Recognition of a Fusarium RanBP2-type domain by an antibody Fv

A surface built largely from polar and charged loop residues poses a chemical problem: its groups are already well served by water, and a binder must compensate for the water it displaces. The site considered here, on a RanBP2-type domain-containing protein from Fusarium, combines such loops with strands that carry nonpolar leucines.

Target sequence: MATTTTVVRKDHKKWKCNKNISGRLCGTVTSMSNIYCDKCDNRRQTDDEALASDESSIGRMYHLDTSLTEHWEYTSPEPL

Starting Fv: VH: EVQLQQSGVELVRAGSSVKMSCKASGYTITNYLMNWVKQRPGQGLEWIGYNPRKGKEPTYNEKFKGKTTLTVDKSSNTAYMQLRSLTSEDSAVYFCARANREEDKIGMDYWGQGTTLTVSS VL: DIQMTQIPSSLSASLGDRVSISCRASQDIKYNLNWYQQKPDGTIKLLIYFASNLQSGVPSRFSGSGSGTDYSLTISNLEQEDIATYFCQQDWNKPWTFGGGTKLEIK

Structure prediction before any mutation:
């Protein structure tokens, strides 16, 4: 069941860069402790994927607002 | 205080190479991306790429990939851009500019004064 | 590549005026739009980042707005020191690209 929040979920450990670089998606996985992609150095942004520690997809960033607050949509249930 | 000091005016012959510098003070150059930007007379600004961070490879605009080589000397806190096989199309002012890496800031927050390159036949 | 269209290419205004400069992207850039000022001596500085955030040390008479593909820079209460060329720049997708510039003159 999808949920939306500005609070990073506890199992949200990594993110995948979905930035287009010269016609190709970056696809690099970075720790949530680093706001910048390890390969392309872009700030995590709208459409970047939210990942658990095993790199399974749990959602995406659906909006980065002008105050630079991240809005995440989680599409997988939070583990108990 | 952050400052970027670029090397002086370059007058070079077509077909040769040139290497220009951007010396950073007030911060450690390898902790931030150093962008390079081209400005031809009567034309806008073009992003060339940026010098590598510690342990990383340079990033290039594809348009400039065969033309340019970006390097950094950590001991002198200086970034370099080499342009090769020069033609009159390479005559321009070239800027270095630091990318902001603070969490709540984006953009190129400090710029060098520019290096004017003139390529002669 | 994302193309940035900047209008007008030049403008002339009086001291104290309010002016606006338009910047349109060829696709949605999700607020990833910066504004730069280039003084007549060639020096460049950042004014606005992420569409509407004022860079430290920039006078509050500068403001940015917009969303999607359409963005603007507004300068209120024009001063002599505002004589410059203004550039927008997107950093949504590489390569990063600039608008063509707007040359502002004070008459």
């Amino acid at each position: 069941m999808a949920t939306t929040t500005t609070v990073v979920r506890k199992d949200h450990k990594k993110w995948k860069c979905n930035k287009n670089i010269s016609g190709r998606l970056c696809g690099t996985v970075t720790s949530m402790s680093n706001i910048y992609c390890d390969k392309c150095d872009n700030r995590r942004q709208t459409d970047d994927e939210a990942l658990a520690s095993d790199e399974s997809s749990i959602g995406r960033m659906y909006h980065l607002d002008t105050s630079l607050t991240e809005h995440w949509e989680y599409t997988s249930p939070e583990p108990l | 205080e952050v400052q970027l000091q670029q090397s002086g005016v370059e007058l070079v012959r077509a077909g040769s190479s040139v290497k220009m510098s951007c010396k950073a003070s007030g911060y450690t150059i390898t902790n931030y991306l150093m962008n390079w930007v081209k400005q031809r007379p009567g034309q806008g600004l073009e992003w060339i790429g940026y010098n590598p961070r510690k342990g990383k490879e340079p990033t290039y605009n594809e348009k400039f990939k065969g033309k340019t080589t970006l390097t950094v000397d950590k001991s002198s806190n200086t970034a370099y851009m080499q342009l090769r096989s020069l033609t009159s199309e390479d005559s321009a002012v070239y800027f270095c500019a630091r990318a902001n890496r603070e969490e709540d800031k984006i953009g190129m927050d400090y710029w060098g004064q520019g290096t004017t390159l003139t390529v002669s036949s | 590549d994302i193309q940035m269209t900047q209008i007008p290419s030049s403008l002339s205004a009086s001291l104290g005026d309010r002016v606006s400069i338009s910047c349109r992207a060829s696709q949605d850039i999700k607020y990833n739009l910066n504004w730069y000022q280039q003084k007549p001596d060639g020096t460049i500085k950042l004014l606005i980042y992420f569409a509407s955030n004022l860079q430290s040390g920039v006078p509050s008479r500068f403001s940015g707005s917009g969303s999607g593909t359409d963005y603007s820079l507004t300068i209120s209460n024009l001063e002599q020191e505002d004589i410059a060329t203004y550039f927008c720049q997107q950093d949504w997708n590489k390569p990063w690209t600039f608008g063509g510039g707007t040359k502002l003159e004070i008459k």

Numbering runs sequentially along each chain and follows no antibody scheme. All structures, and all judgments of whether a change helps, harms or preserves binding, are computed rather than measured.

At the outset, VH gathers Leu33, Tyr50, Arg53 and Arg101 around target Asp41, while CDR-H3 lies against target Tyr36. VL covers target Gln45, Thr46 and the stretch from His63 to Leu68.

The first candidate carries VL F50M, in CDR-L2, and its recognition of the target is predicted to be poorer than the starting design's. Phe50 rests against target Leu64, Thr66 and Leu68, and methionine reaches the same residues. The loss may therefore reflect shape, a flexible chain covering this patch less well than a flat ring.

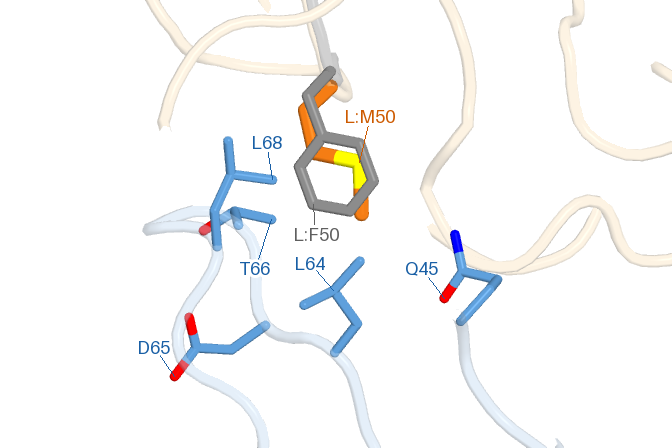
VL F50M beside target Leu64, Thr66 and Leu68, with the old side chain gray, the new one orange and target residues blue. Only one of the repeated predictions is pictured each time, with dashes for its possible hydrogen bonds; the discussion ignores those that don't recur across predictions.

With VH R101K, in CDR-H3, the binder is expected to grip about as tightly as the starting design, which remains the best design so far. Lysine keeps arginine's packing and main-chain hydrogen bond with target Tyr36. The salt bridge to target Asp41 gives way to packing and a hydrogen bond to that residue's backbone, apparently an even exchange.

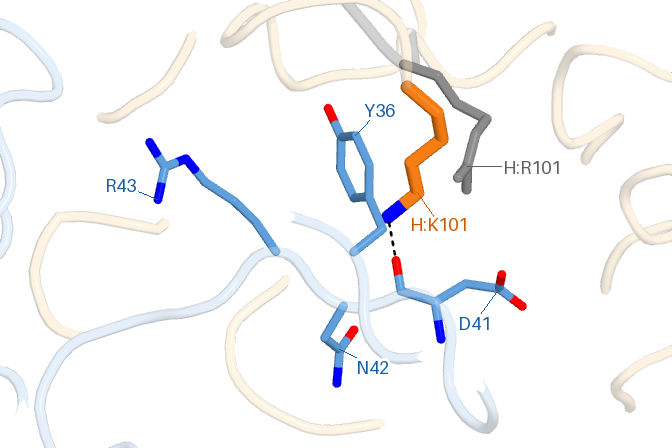
VH R101K with target Tyr36, Asp41, Asn42 and Arg43.

For VH R101F, modelling indicates essentially unaltered binding. Phenylalanine lies against target Tyr36 and Asp41 but makes neither the salt bridge nor the main-chain hydrogen bond. These polar links seem dispensable, although new CDR-L3 contacts with target Lys19 and Asn20 may compensate.

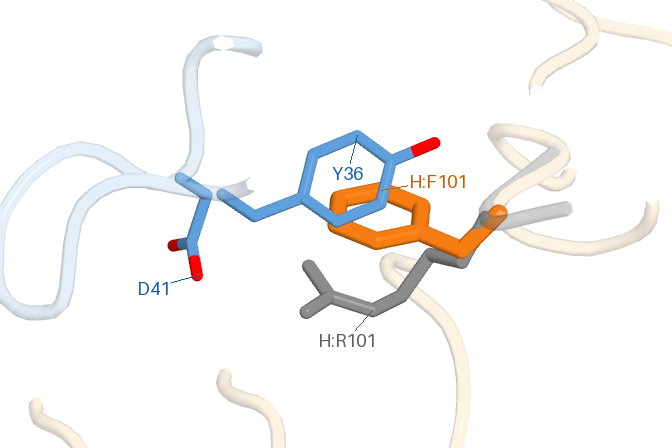
VH R101F with target Tyr36 and Asp41.

There is reason to expect that VL F50R makes binding much weaker. The complex cannot be modelled reliably, so the new contacts are unknown. Plausibly, the target leucines that Phe50 covers offer a charged group nothing in return for its lost water.

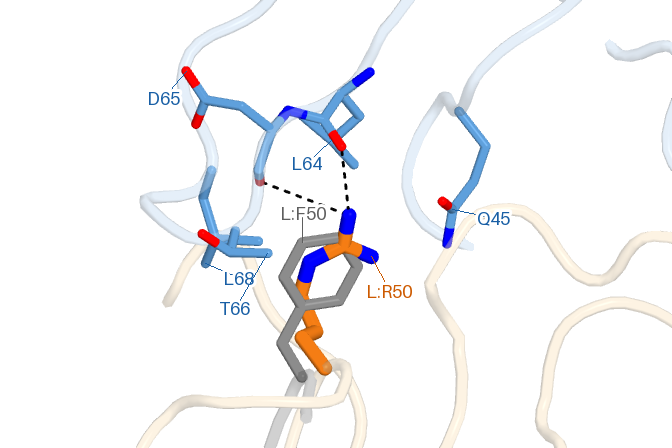
VL F50R near target Leu64, Thr66 and Leu68.

The predicted consequence of VL F50L for complex formation is a large loss. No dependable arrangement emerges to compare with the ring's packing on target Leu64, Thr66 and Leu68. Since leucine is nonpolar but branched, hydrophobicity alone appears insufficient here.

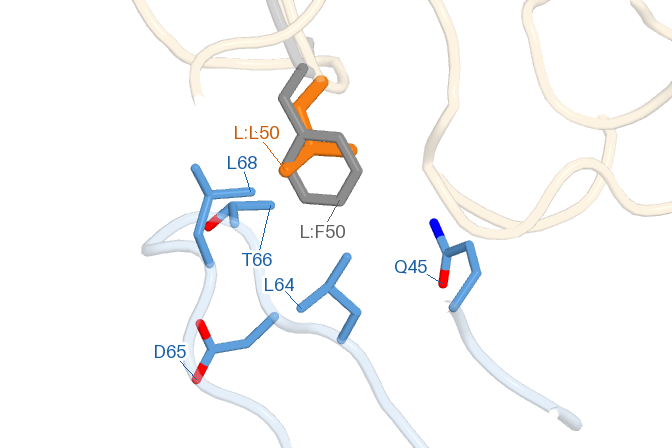
VL F50L near target Leu64, Thr66 and Leu68.

In the VH L33V variant, predicted recognition of the target is better. This CDR-H1 residue touches target Asp41 both before and after it is shortened. The gains lie elsewhere: VH Arg53 packs against Asp41, VL Asn93 meets target Asn20, and VL Lys94 forms a backbone-to-backbone hydrogen bond with Asn20. The smaller side chain may let the Fv settle differently. L33V is carried forward in the best design so far.

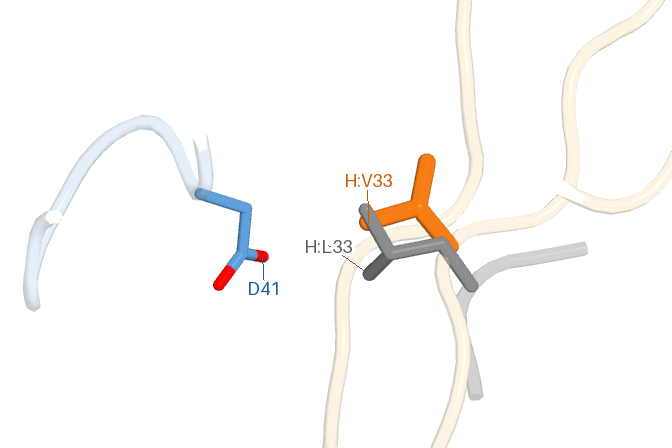
VH L33V beside target Asp41.

Once VL N32Y/N53R is added, the binder is expected to hold the target far more loosely than the best design so far. Asn32 in CDR-L1 hydrogen-bonds to target Gln45, and Asn53 in CDR-L2 to the backbone of target Thr66. Larger residues may not fit where these compact amides do, but the candidate has no trustworthy structure, and neither substitution can be blamed separately.

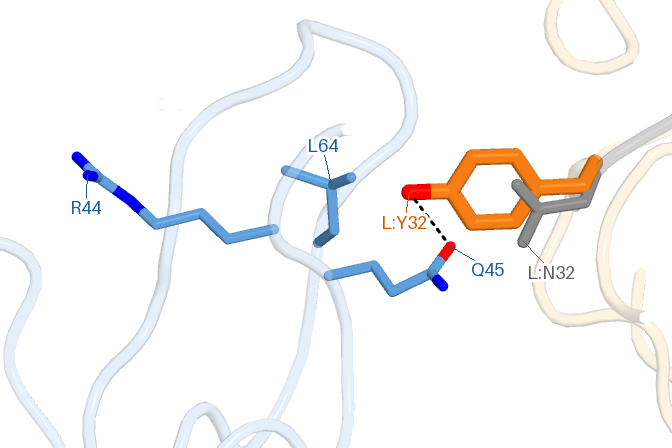
VL N32Y near target Arg44, Gln45 and Leu64.

Modelling of VH R101V gives about the same binding as the best design so far. In the L33V background, Arg101 already lacks its salt bridge, and valine preserves the packing and main-chain hydrogen bond with target Tyr36. Neither contact seems to require length or charge.

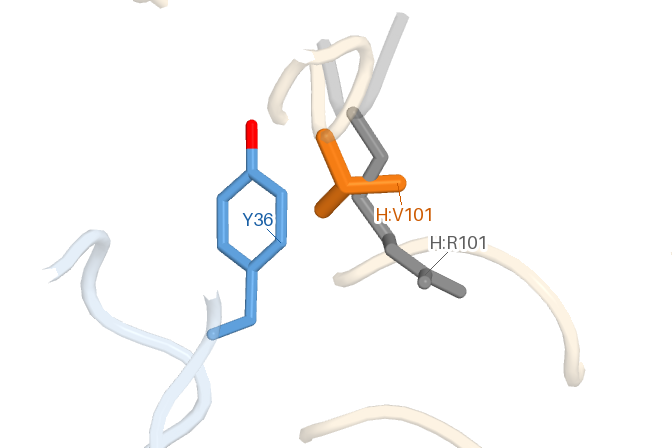
VH R101V beside target Tyr36.

VL F50L, now combined with VH Val33, can be expected to make binding far weaker. Once again, replacing the ring that covers the target's leucine patch leaves the binding geometry uncertain. The improvement in VH evidently does not rescue this substitution.

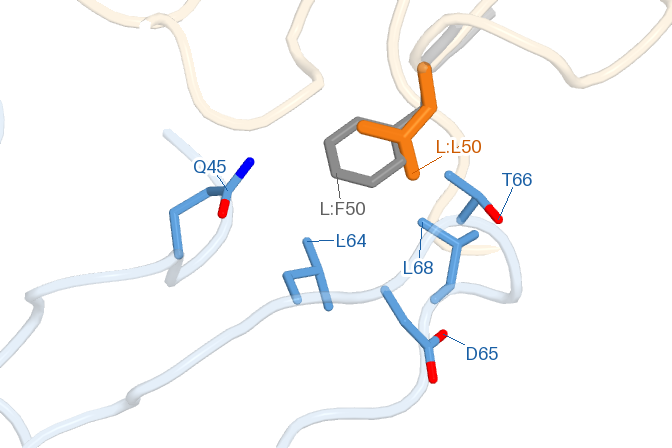
VL F50L with target Gln45, Leu64, Thr66 and Leu68.

VH R101Q makes no appreciable difference to predicted complex formation. Glutamine retains the contacts with target Tyr36 and adds a hydrogen bond to the backbone of target Asp41, while VH Arg53 gains contacts with both. Added contacts need not bring a net benefit, and Arg101 stays.

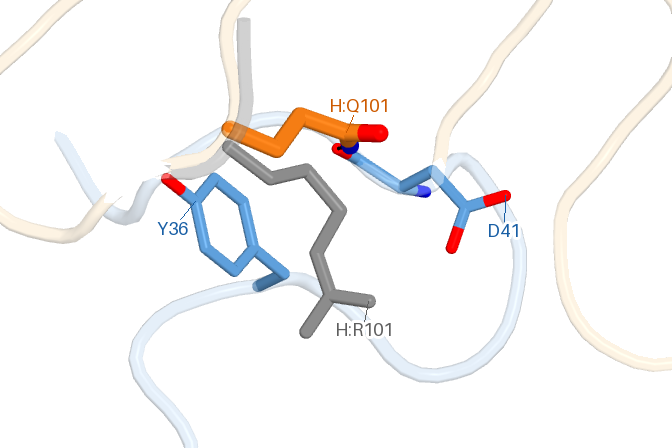
VH R101Q with target Tyr36 and Asp41.

In the VL K94Y variant, recognition is computed to be better than in the best design so far. Lys94, in CDR-L3, pairs its backbone with those of target Asn20 and Ser22, touches Ile21, and hydrogen-bonds to the backbone of Cys40. Tyrosine gives up the Cys40 bond but keeps the rest, adding packing against target Lys19 and Asn42 and a hydrogen bond to Asn42. VH Arg53 also gains a main-chain hydrogen bond to target Asp41. A broad ring with a polar tip probably suits these loops because it can pack and hydrogen-bond at once. K94Y joins L33V.

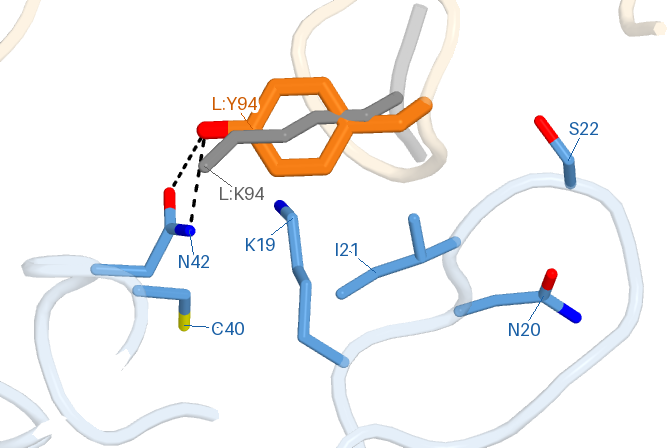
VL K94Y among target Lys19, Asn20, Ile21, Ser22, Cys40 and Asn42.

With VL Y94R, the predicted grip is far looser than that of the best design so far. Arginine hydrogen-bonds to target Asn42 and the Cys40 backbone, but loses tyrosine's packing and the backbone pairing with target Asn20 and Ser22. Lysine can support that pairing, so positive charge alone is an unlikely explanation; the poorer fit against the loop is a more probable one.

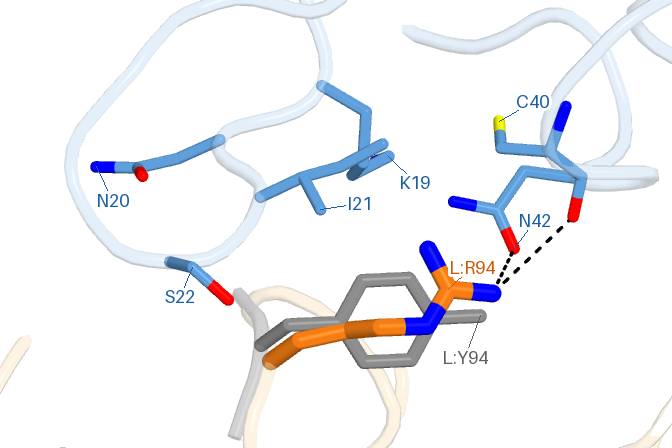
VL Y94R among target Lys19, Asn20, Ile21, Ser22, Cys40 and Asn42.

For VL F50Y, the model shows binding largely unchanged. Tyrosine keeps the packing against target Leu64, Thr66 and Leu68, extends it to Asp65, and hydrogen-bonds to Gln45 and the Leu64 backbone. The ring appears to be what matters, and the new bonds may only repay the cost of desolvating the hydroxyl. Phe50 is retained.

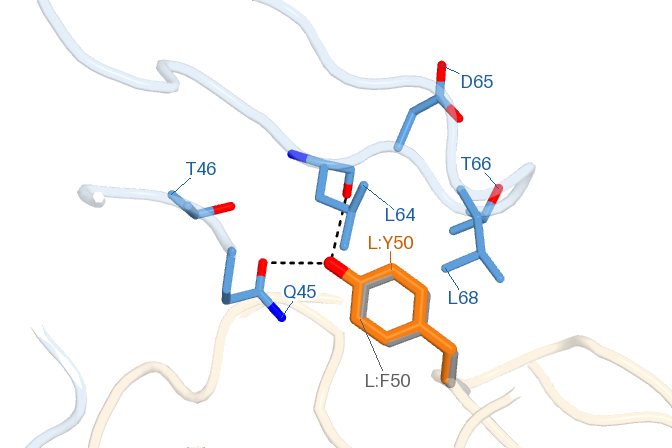
VL F50Y with target Gln45, Leu64, Asp65, Thr66 and Leu68.

There are grounds to expect that VH D104G/VL W96L makes binding stronger. Asp104, in CDR-H3, forms a salt bridge with target Arg43 and touches target Leu68; glycine instead uses its main chain to hydrogen-bond to target Tyr36 and Arg43. Trp96, in CDR-L3, only grazes target Asn42, and leucine makes no persistent contact.

Elsewhere, VH Lys105 gains a main-chain hydrogen bond to target Tyr36, VH Ile106 packs against target Arg43, and VL Asp91 forms a salt bridge with target Lys19, while VH Arg53 loses its main-chain bond to target Asp41. Glycine's flexibility may let CDR-H3 lie closer, or the smaller leucine may let the loops resettle, but their contributions cannot be separated. Both substitutions are carried forward.

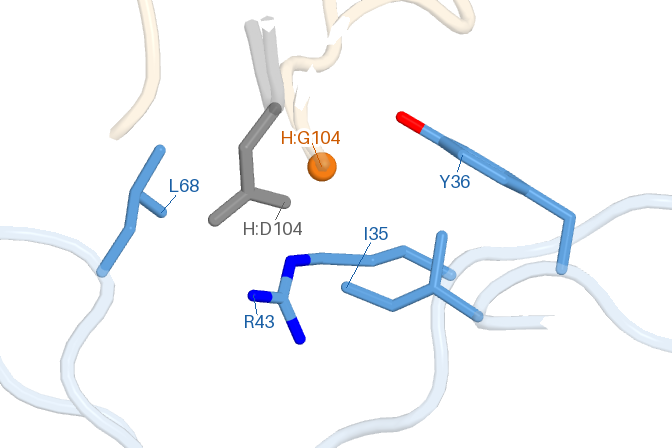
VH D104G with target Ile35, Tyr36, Arg43 and Leu68.

The computed effect of VL S52T on complex formation is negligible. Ser52, in CDR-L2, just brushes target Thr66, whereas threonine, with its extra methyl group, packs against it. The added contact seems too peripheral to matter, and serine stays.

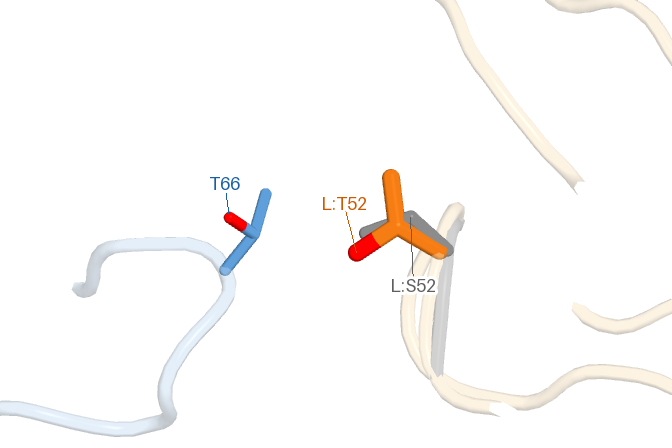
VL S52T beside target Thr66.

The best design overall carries VH L33V/D104G and VL K94Y/W96L. It is predicted to bind far better than the starting Fv, and its interface is modelled with confidence.

Final Fv: VH: EVQLQQSGVELVRAGSSVKMSCKASGYTITNYVMNWVKQRPGQGLEWIGYNPRKGKEPTYNEKFKGKTTLTVDKSSNTAYMQLRSLTSEDSAVYFCARANREEGKIGMDYWGQGTTLTVSS VL: DIQMTQIPSSLSASLGDRVSISCRASQDIKYNLNWYQQKPDGTIKLLIYFASNLQSGVPSRFSGSGSGTDYSLTISNLEQEDIATYFCQQDWNYPLTFGGGTKLEIK

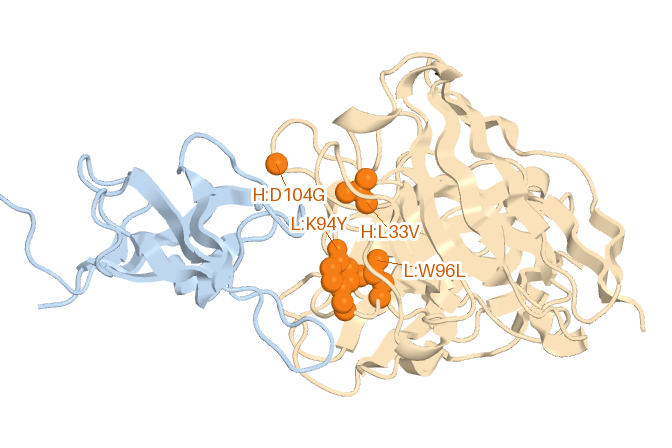
The whole final complex, with the target pale blue, the binder pale orange and side chains that differ from the start as orange spheres.

The predictions favor a binder with aromatic side chains at VL 50 and VL 94: phenylalanine or tyrosine at 50, over target Leu64, Thr66 and Leu68, and tyrosine at 94, against target Lys19, Ile21 and Asn42, with its backbone paired to Asn20 and Ser22. Around target Asp41, they favor a compact valine at VH 33, accompanied in the final model by salt bridges from VH Arg53 and Lys56. Glycine at VH 104 and leucine at VL 96 are favored as a pair, with the CDR-H3 backbone engaging target Tyr36 and Arg43. VH 101 accepts basic, polar, aliphatic or aromatic residues, all of which pack against target Tyr36. The predictions disfavor methionine and especially leucine or arginine at VL 50, arginine at VL 94, and the joint replacement of VL Asn32 and Asn53 by the bulkier tyrosine and arginine.